The target was the VPS9 domain of the UPF0507 protein LELG_01076 from Lodderomyces elongisporus. Its binding site centred on a helix bearing exposed aromatic side chains, bordered by the domain's N-terminal loop and by a loop rich in serine and threonine. All structures and effects on binding described here were inferred by computation, and none was observed experimentally.

The target sequence was: ADYDPSATKVMTSAKYEQLSCLSLNQLDVPLNKPWQLNELHHRIYQAVQELKKLSTSSTTTSTLAAKMQIIYNTINILTNPSQHAPMAPDLVIDADTLMALLIMTIVHAKVDNFEAHLFYIESFSASDVVCDGHFSYIMSTLDAVICHLSDNDKGLNT

The starting design, a minibinder of 92 residues, was: SRFRRAFRSGRRIRWDRESRGFYLEVLGLLLDVLRALVAQAASPAEVAAVIARFEGQFLQLVERFSVPPRERERAARRLERAIGEALREKYR

Predicted starting complex, target first:
Amino acid sequence: ADYDPSATKVMTSAKYEQLSCLSLNQLDVPLNKPWQLNELHHRIYQAVQELKKLSTSSTTTSTLAAKMQIIYNTINILTNPSQHAPMAPDLVIDADTLMALLIMTIVHAKVDNFEAHLFYIESFSASDVVCDGHFSYIMSTLDAVICHLSDNDKGLNT
Amino acid sequence: SRFRRAFRSGRRIRWDRESRGFYLEVLGLLLDVLRALVAQAASPAEVAAVIARFEGQFLQLVERFSVPPRERERAARRLERAIGEALREKYR
């Protein structure tokens, strides 16, 4: 068969199963104090619940605007204090930490057609100039996460 | 996201087992969005605009994925069924 592995979808059911036990410790997050890790786990839990909304089919969650809002909300959950954490000092989320949080969120949300959602959003989005810049950055970050998981799939030996 | 990069570049995606699977996922989402927007539309003019927009998206999708004629016919029937069902539900 004329199968092209370079065109292979990354976020498959097999991939989610492979990474089902992935923990934040394995992602070399530079925040290592127990209260920091506890806060990050709360944010991941809430972000997972938000991102799972892509898996539902309803008139309120299936529109393009709703999909974009789900993506925005997921990022906001990861980058802002959780409501259930003790009041801690400002927790600065740099790009490497955000990458780790997104990996955890995507892997545990297990949206079967995640890449198809991203493809649809990018291909058919209506946008204004200001939202385009910010949302475009978010979409590029998600693409980088997926590329990272594809590259590390070949190097991941657990 | 190889499919996203190919779509952005305007290049056609070769039709094979992997791209067919991904295409079907995207087609399913397109139809879900169509149903939602028809349900939300406030007027017959808005319904007609939604349908026309999504027929355009459908044509773009099948062209970009190099979908063969028999699969295009199958997908067109899915689109027509989805439109008919959405209209029947909205106006019953």
């Amino acid at each position: 068969a004329d199968y092209d592995p370079s065109a292979t979808k990354v976020m498959t059911s097999a991939k989610y199963e492979q990474l089902s036990c992935l923990s934040l410790n394995q992602l070399d997050v530079p925040l290592n104090k127990p209260w920091q890790l506890n806060e990050l786990h709360h944010r991941i839990y809430q972000a997972v619940q938000e991102l799972k909304k892509l898996s539902t089919s309803s008139t309120t969650t299936s529109t393009l605007a709703a999909k974009m809002q789900i993506i925005y909300n997921t990022i906001n959950i990861l980058t802002n204090p959780s409501q259930h954490a003790p009041m801690a000092p400002d927790l600065v989320i740099d790009a490497d930490t955000l990458m780790a949080l997104l990996i955890m969120t995507i892997v545990h949300a297990k949206v079967d057609n995640f890449e198809a959602h991203l493809f649809y959003i990018e291909s058919f989005s209506a946008s204004d100039v200001v939202c385009d810049g910010h949302f475009s950055y978010i979409m590029s970050t998600l693409d980088a996460v997926i590329c990272h998981l594809s590259d590390n799939d070949k190097g991941l030996n657990t | 996201s190889r499919f996203r990069r190919a779509f952005r570049s305007g290049r056609r995606i070769r039709w094979d087992r992997e791209s067919r699977g991904f295409y079907l996922e995207v087609l399913g989402l397109l139809l879900d969005v169509l149903r939602a927007l028809v349900a939300q539309a406030a007027s017959p003019a808005e319904v007609a605009a939604v349908i026309a927009r999504f027929e355009g998206q459908f044509l773009q999708l099948v062209e970009r994925f190099s979908v063969p004629p028999r699969e295009r016919e199958r997908a067109a029937r899915r689109l027509e069924r989805a439109i008919g069902e959405a209209l029947r539900e909205k106006y019953r």

In the starting model, the binder's first helix laid F22, V26, L29, L30 and V33 across a patch formed by target residues E115, A116, H117, F119 and Y120. From the binder's N-terminal loop, R4 and R8 reached an acidic region around the target's E122. This design served as the initial running best.

The first trial combined L30I with A39Y and scored far below the starting design. Both positions lay in the first helix, where L30 had rested against the target's Y120 and A39 had only grazed its T59. The variant could not be placed reliably on the target, so its contacts were unknown. Branching near the backbone at position 30 or a large ring at position 39 may have disturbed the fit, and neither substitution was kept.

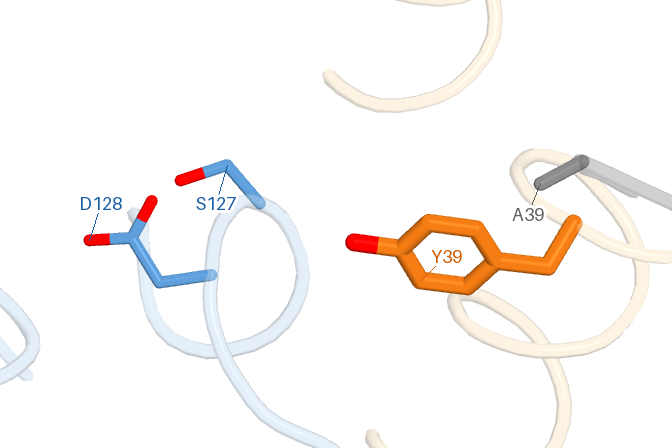
A39Y is shown with target residues S127 and D128, the old binder overlaid on the new pose, with the old side chain in gray, the new one in orange and target residues in blue. Each close-up shows one of several predicted models, with close polar atoms joined by dashes; the text follows the consensus of the predictions, so the two can differ.

With R4F and D16N, the second trial underperformed the running best in silico. Binder R4 had formed salt bridges with the target's E122 and D143 and a hydrogen bond to the backbone of its M139. Phenylalanine lay against much the same surface, including L118 and F119, but could supply none of these polar bonds. Further along the binder loop, N16 brushed the target's Y3, whereas D16 had lacked a regular partner. The salt bridge from binder E25 to target K9 also disappeared. The decline could not be assigned to either substitution alone.

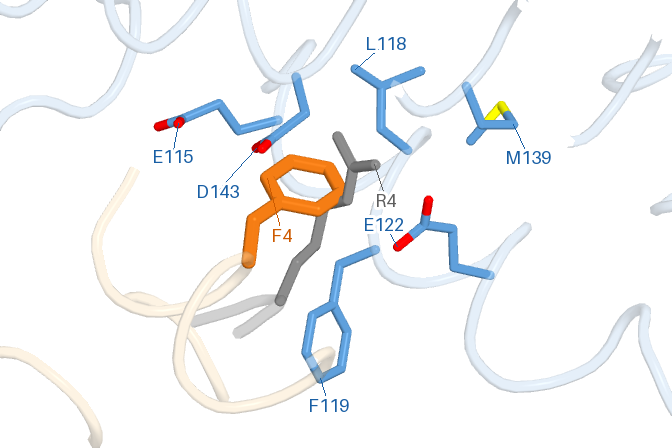
R4F is shown among target residues E115, L118, F119, E122, M139 and D143.

The third trial, G21A with V33T, was greatly inferior by the score. Position 21 of the first helix made no lasting contact as either residue. V33 had offered a nonpolar surface to the target's Y120, while the similarly sized threonine hydrogen-bonded to that tyrosine and to the backbone of target S62, and also touched T63. Meanwhile, binder Q57 lost its own hydrogen bond to Y120. A hydroxyl gives up water on entering an interface, and its new bonds may not have repaid that cost, although an effect of G21A could not be excluded.

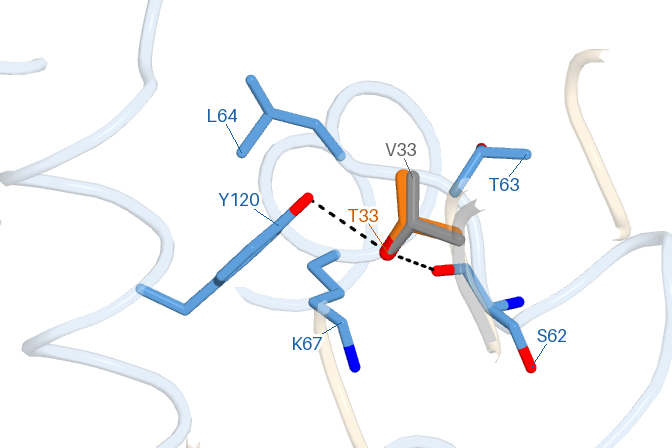
V33T is shown with target residues S62, T63, L64, K67 and Y120.

R4M and A36H, in the fourth trial, scored about level with the running best and were not retained. Methionine preserved the packing of R4 against target residues L118, F119, E122 and D143 without its salt bridges. In the first helix, A36 had touched the target's T59, and histidine extended this contact to S58 and S62 while hydrogen-bonding to S57. Either the charge at position 4 was dispensable or the histidine offset its loss.

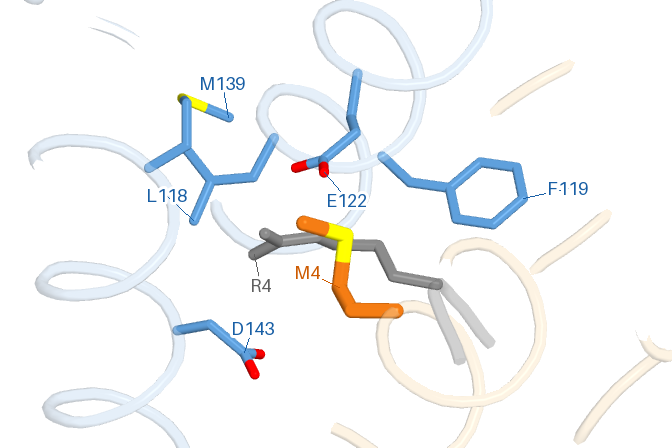
R4M is shown beside target residues L118, F119, E122, M139 and D143.

The fifth trial introduced F22Y and E25L into the first helix and underperformed by a wide margin in silico. F22 had nestled among the target's E115, A116 and F119. Tyrosine kept F119 and hydrogen-bonded to the backbone of E115, but lost the packing with A116. Leucine at position 25 stayed against the target's N113 and reached Y3, at the expense of the salt bridge to K9. Adding polarity to a nonpolar contact and removing a paired charge were both plausible causes.

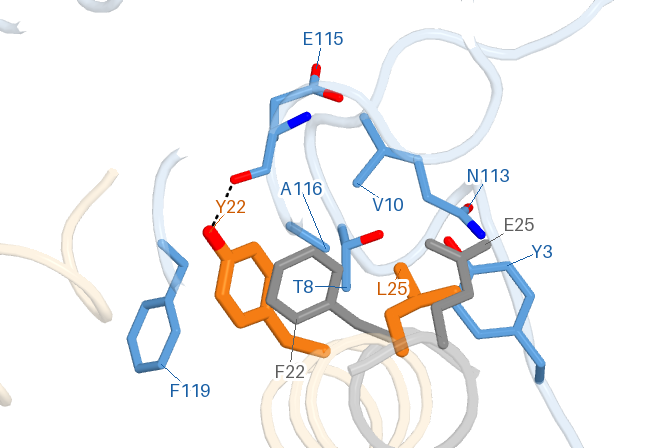
F22Y and E25L are shown with target residues Y3, N113, E115, A116 and F119.

In the sixth trial, R8Y with L61V was probably inferior by the score. Loop residue R8 had formed a salt bridge with the target's E122, whereas tyrosine lay against its P5. Position 61, in the second helix, exchanged a marginal contact with target F119 for one with F124. The binder also settled differently, and its F3 and R4 no longer lay against F119, suggesting that the charge pair had helped to position the loop.

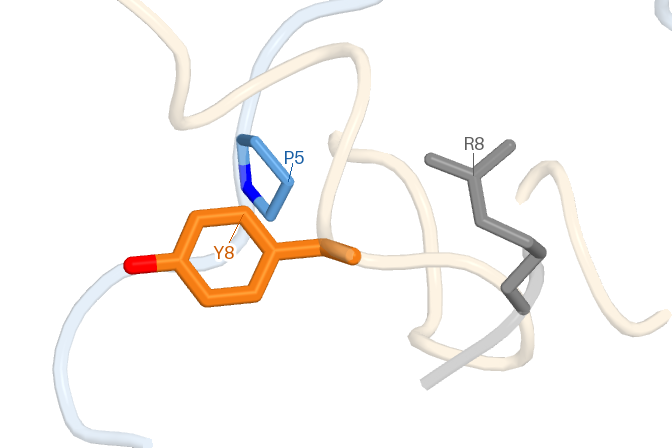
R8Y is shown with target residue P5, the old binder overlaid on the new pose.

The seventh trial paired F3I with V26F and scored far below the running best, which was still the starting design. Loop residue F3 had contacted the target's F119, and V26, in the first helix, had sat against both A116 and F119. No dependable arrangement of the new complex emerged. A phenyl ring may have been too large for the space that valine filled between the helices, though the loop substitution could also have contributed.

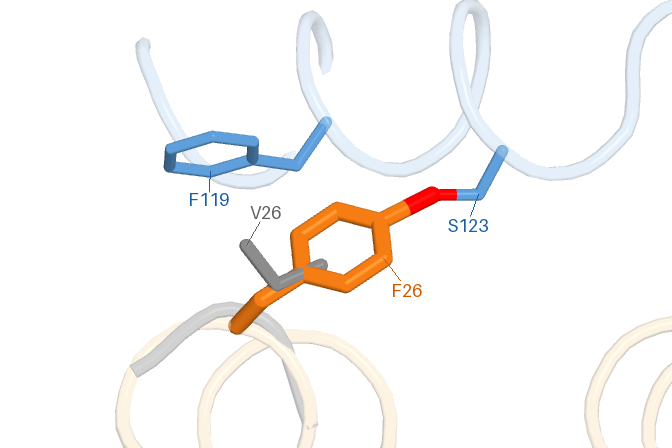
V26F is shown with target residues F119 and S123, the old binder overlaid on the new pose.

R4F and L29V, in the eighth trial, slightly outperformed the starting design in silico and gave a new running best. F4 again kept the arginine's packing without its polar bonds. In the first helix, V29 retained leucine's contacts with the target's A116 and H117 and added Y120, while elsewhere binder I13 met target F119. Since R4F had scored lower alongside D16N, its effect appeared to depend on, or be outweighed by, the accompanying substitution. The added contact with Y120 offered one possible reason for the gain.

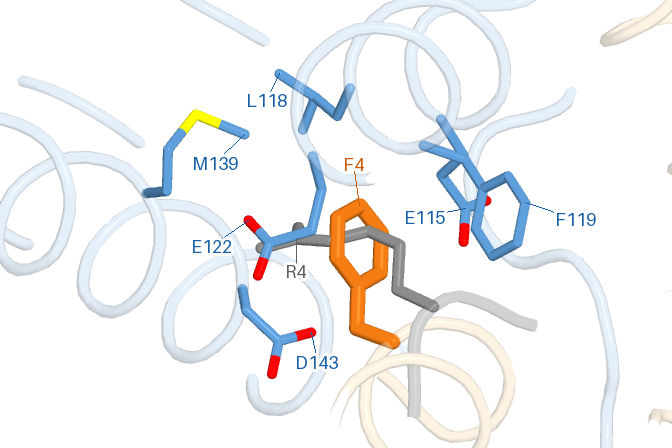
R4F is shown against target residues E115, L118, F119, E122, M139 and D143.

The ninth trial added R11G and V29I and was superior by the score, so both were carried forward. Loop residue R11 had only skimmed the target's D2 and D4, and glycine made no persistent contact. I29 met the same target residues as valine. Binder F4 moved off the target's F119 and E122 and onto I146, and binder I13 gained target S6. Glycine's backbone freedom may have let the loop rearrange, but the contacts at the substituted positions did not explain the improvement.

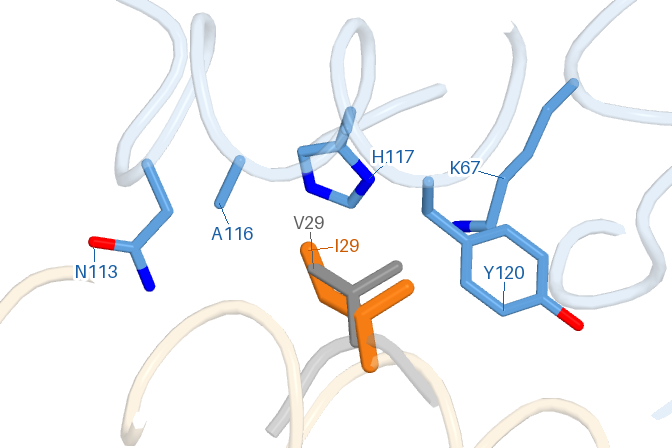
V29I is shown with target residues K67, N113, A116, H117 and Y120.

In the tenth trial, G11R and L37E left the score essentially unchanged, and the running best stood. The restored arginine, like the glycine, found no stable partner. In the first helix, L37 had made only glancing contact with the target's T63, whereas glutamate lay against it and hydrogen-bonded to the backbone of L64. Unless the two effects cancelled, neither that bond nor glycine at position 11 mattered much.

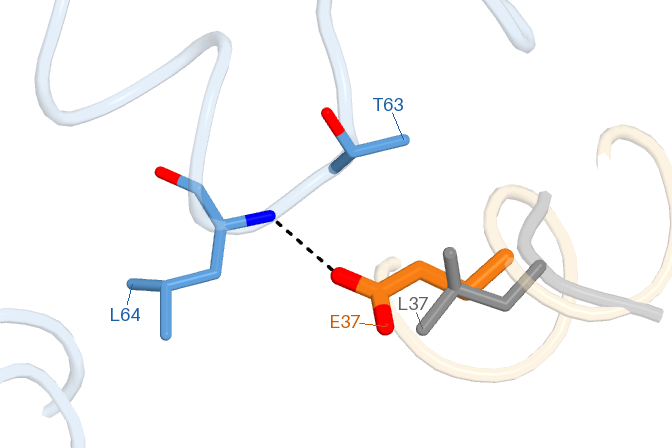
L37E is shown beside target residues T63 and L64.

The eleventh trial, I29V with L37E, performed on a par with the running best in silico and was not adopted. Valine preserved isoleucine's contacts with the target's A116, H117 and Y120, and E37 again reached the backbone of target L64. The patch facing position 29 seemed to accept either β-branched side chain.

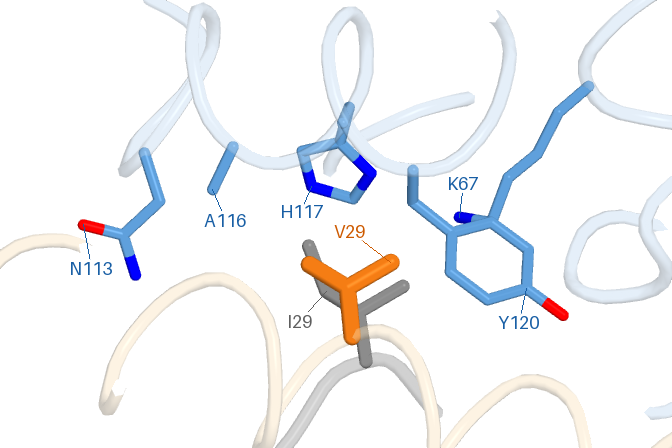
I29V is shown with target residues K67, N113, A116, H117 and Y120.

R14Q and L37S, in the twelfth trial, scored neither clearly above nor below the running best, which remained in place. Loop residue R14 had contacted the target's D4 and S6 and shared a main-chain hydrogen bond with P5. Glutamine held none of these, and the binder's placement changed. Serine at position 37, like leucine, scarcely reached target T63. New contacts, including binder R17 with target D2, may have compensated, as might be expected of an adaptable loop.

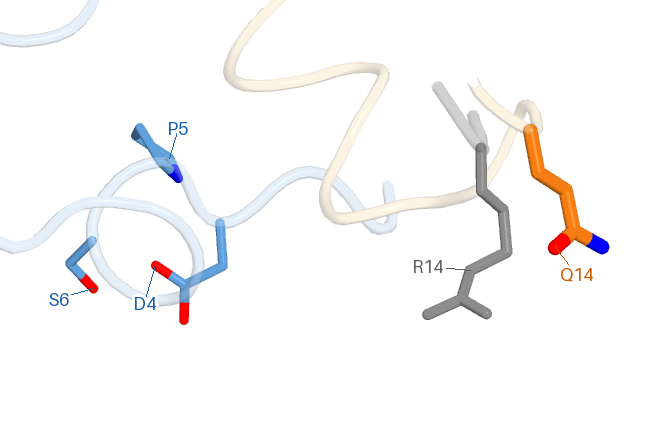
R14Q is shown with target residues D4, P5 and S6.

The thirteenth trial combined F7G with I29V and scored slightly above the running best, which it replaced. Loop residue F7 had lain against the target's F119 and E122, and glycine gave up both contacts. V29 kept the same partners as isoleucine, and binder Q57 gained packing against target Y120. The contacts did not readily account for the small gain, but the ring at position 7 was evidently dispensable in this background.

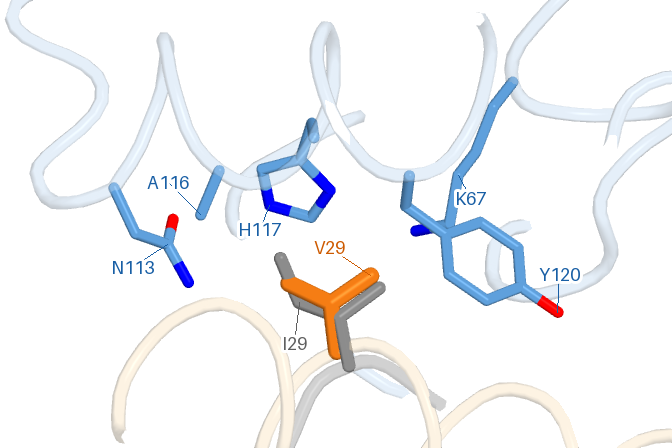
I29V is shown among target residues K67, N113, A116, H117 and Y120.

With V29I and L37E, the fourteenth trial roughly matched the running best by the score, and neither substitution was kept. Position 29 retained its partners. Glutamate maintained leucine's contact with the target's T63 and added the hydrogen bond to the L64 backbone, but also approached the target's D128, where repulsion may have offset any benefit. None of the pairings containing L37E had produced a gain.

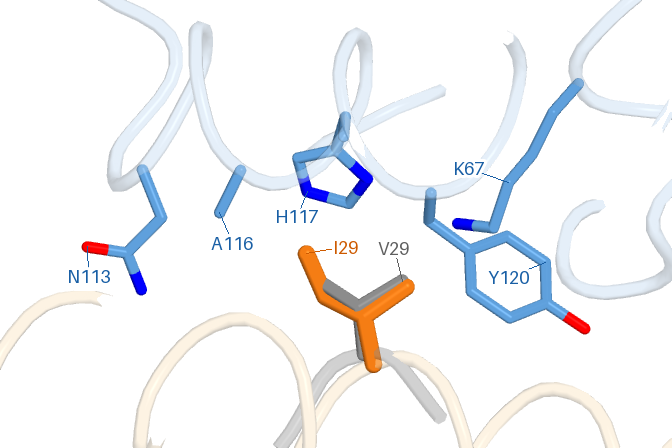
V29I is shown beside target residues K67, N113, A116, H117 and Y120.

The overall best design was therefore that of the thirteenth trial. It carried R4F, F7G, R11G and L29V, and it far outperformed the starting design in silico, with a confidently predicted interface.

Its sequence was: SRFFRAGRSGGRIRWDRESRGFYLEVLGVLLDVLRALVAQAASPAEVAAVIARFEGQFLQLVERFSVPPRERERAARRLERAIGEALREKYR

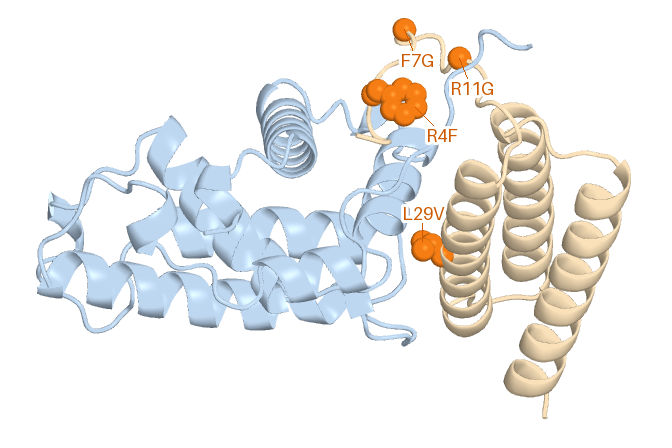
The whole final complex is shown with the target in pale blue, the binder in pale orange and the side chains that differ from the start as orange spheres.

Taken together, the predictions favored a closely fitted nonpolar helix face over the target's A116, H117, F119 and Y120. On the binder, this meant phenylalanine at position 22, valine at 26 and 33, valine or isoleucine at 29, and leucine at 30. The second helix supported this core, with Q57 hydrogen-bonded to target Y120, Q60 against F124, and R64 and F65 against F119. Polar side chains lined the rim, where binder R8 and E25 formed salt bridges with target E122 and K9, and binder D32 and Q40 hydrogen-bonded to target S57 and the backbone of T59, respectively.

The predictions were more tolerant at binder positions 4, 7, 11, 14 and 37, and even the retained F4 was not among the final interface contacts. They weighed against hydroxyl groups at 22 or 33, large rings at 26 or 39, isoleucine at 30, and loss of the charge at 25 or, less certainly, at 8, although each of these cautions rested on a paired substitution. Preserving the shape and nonpolar character of the central helix face appeared to matter more to predicted binding than adding hydrogen bonds.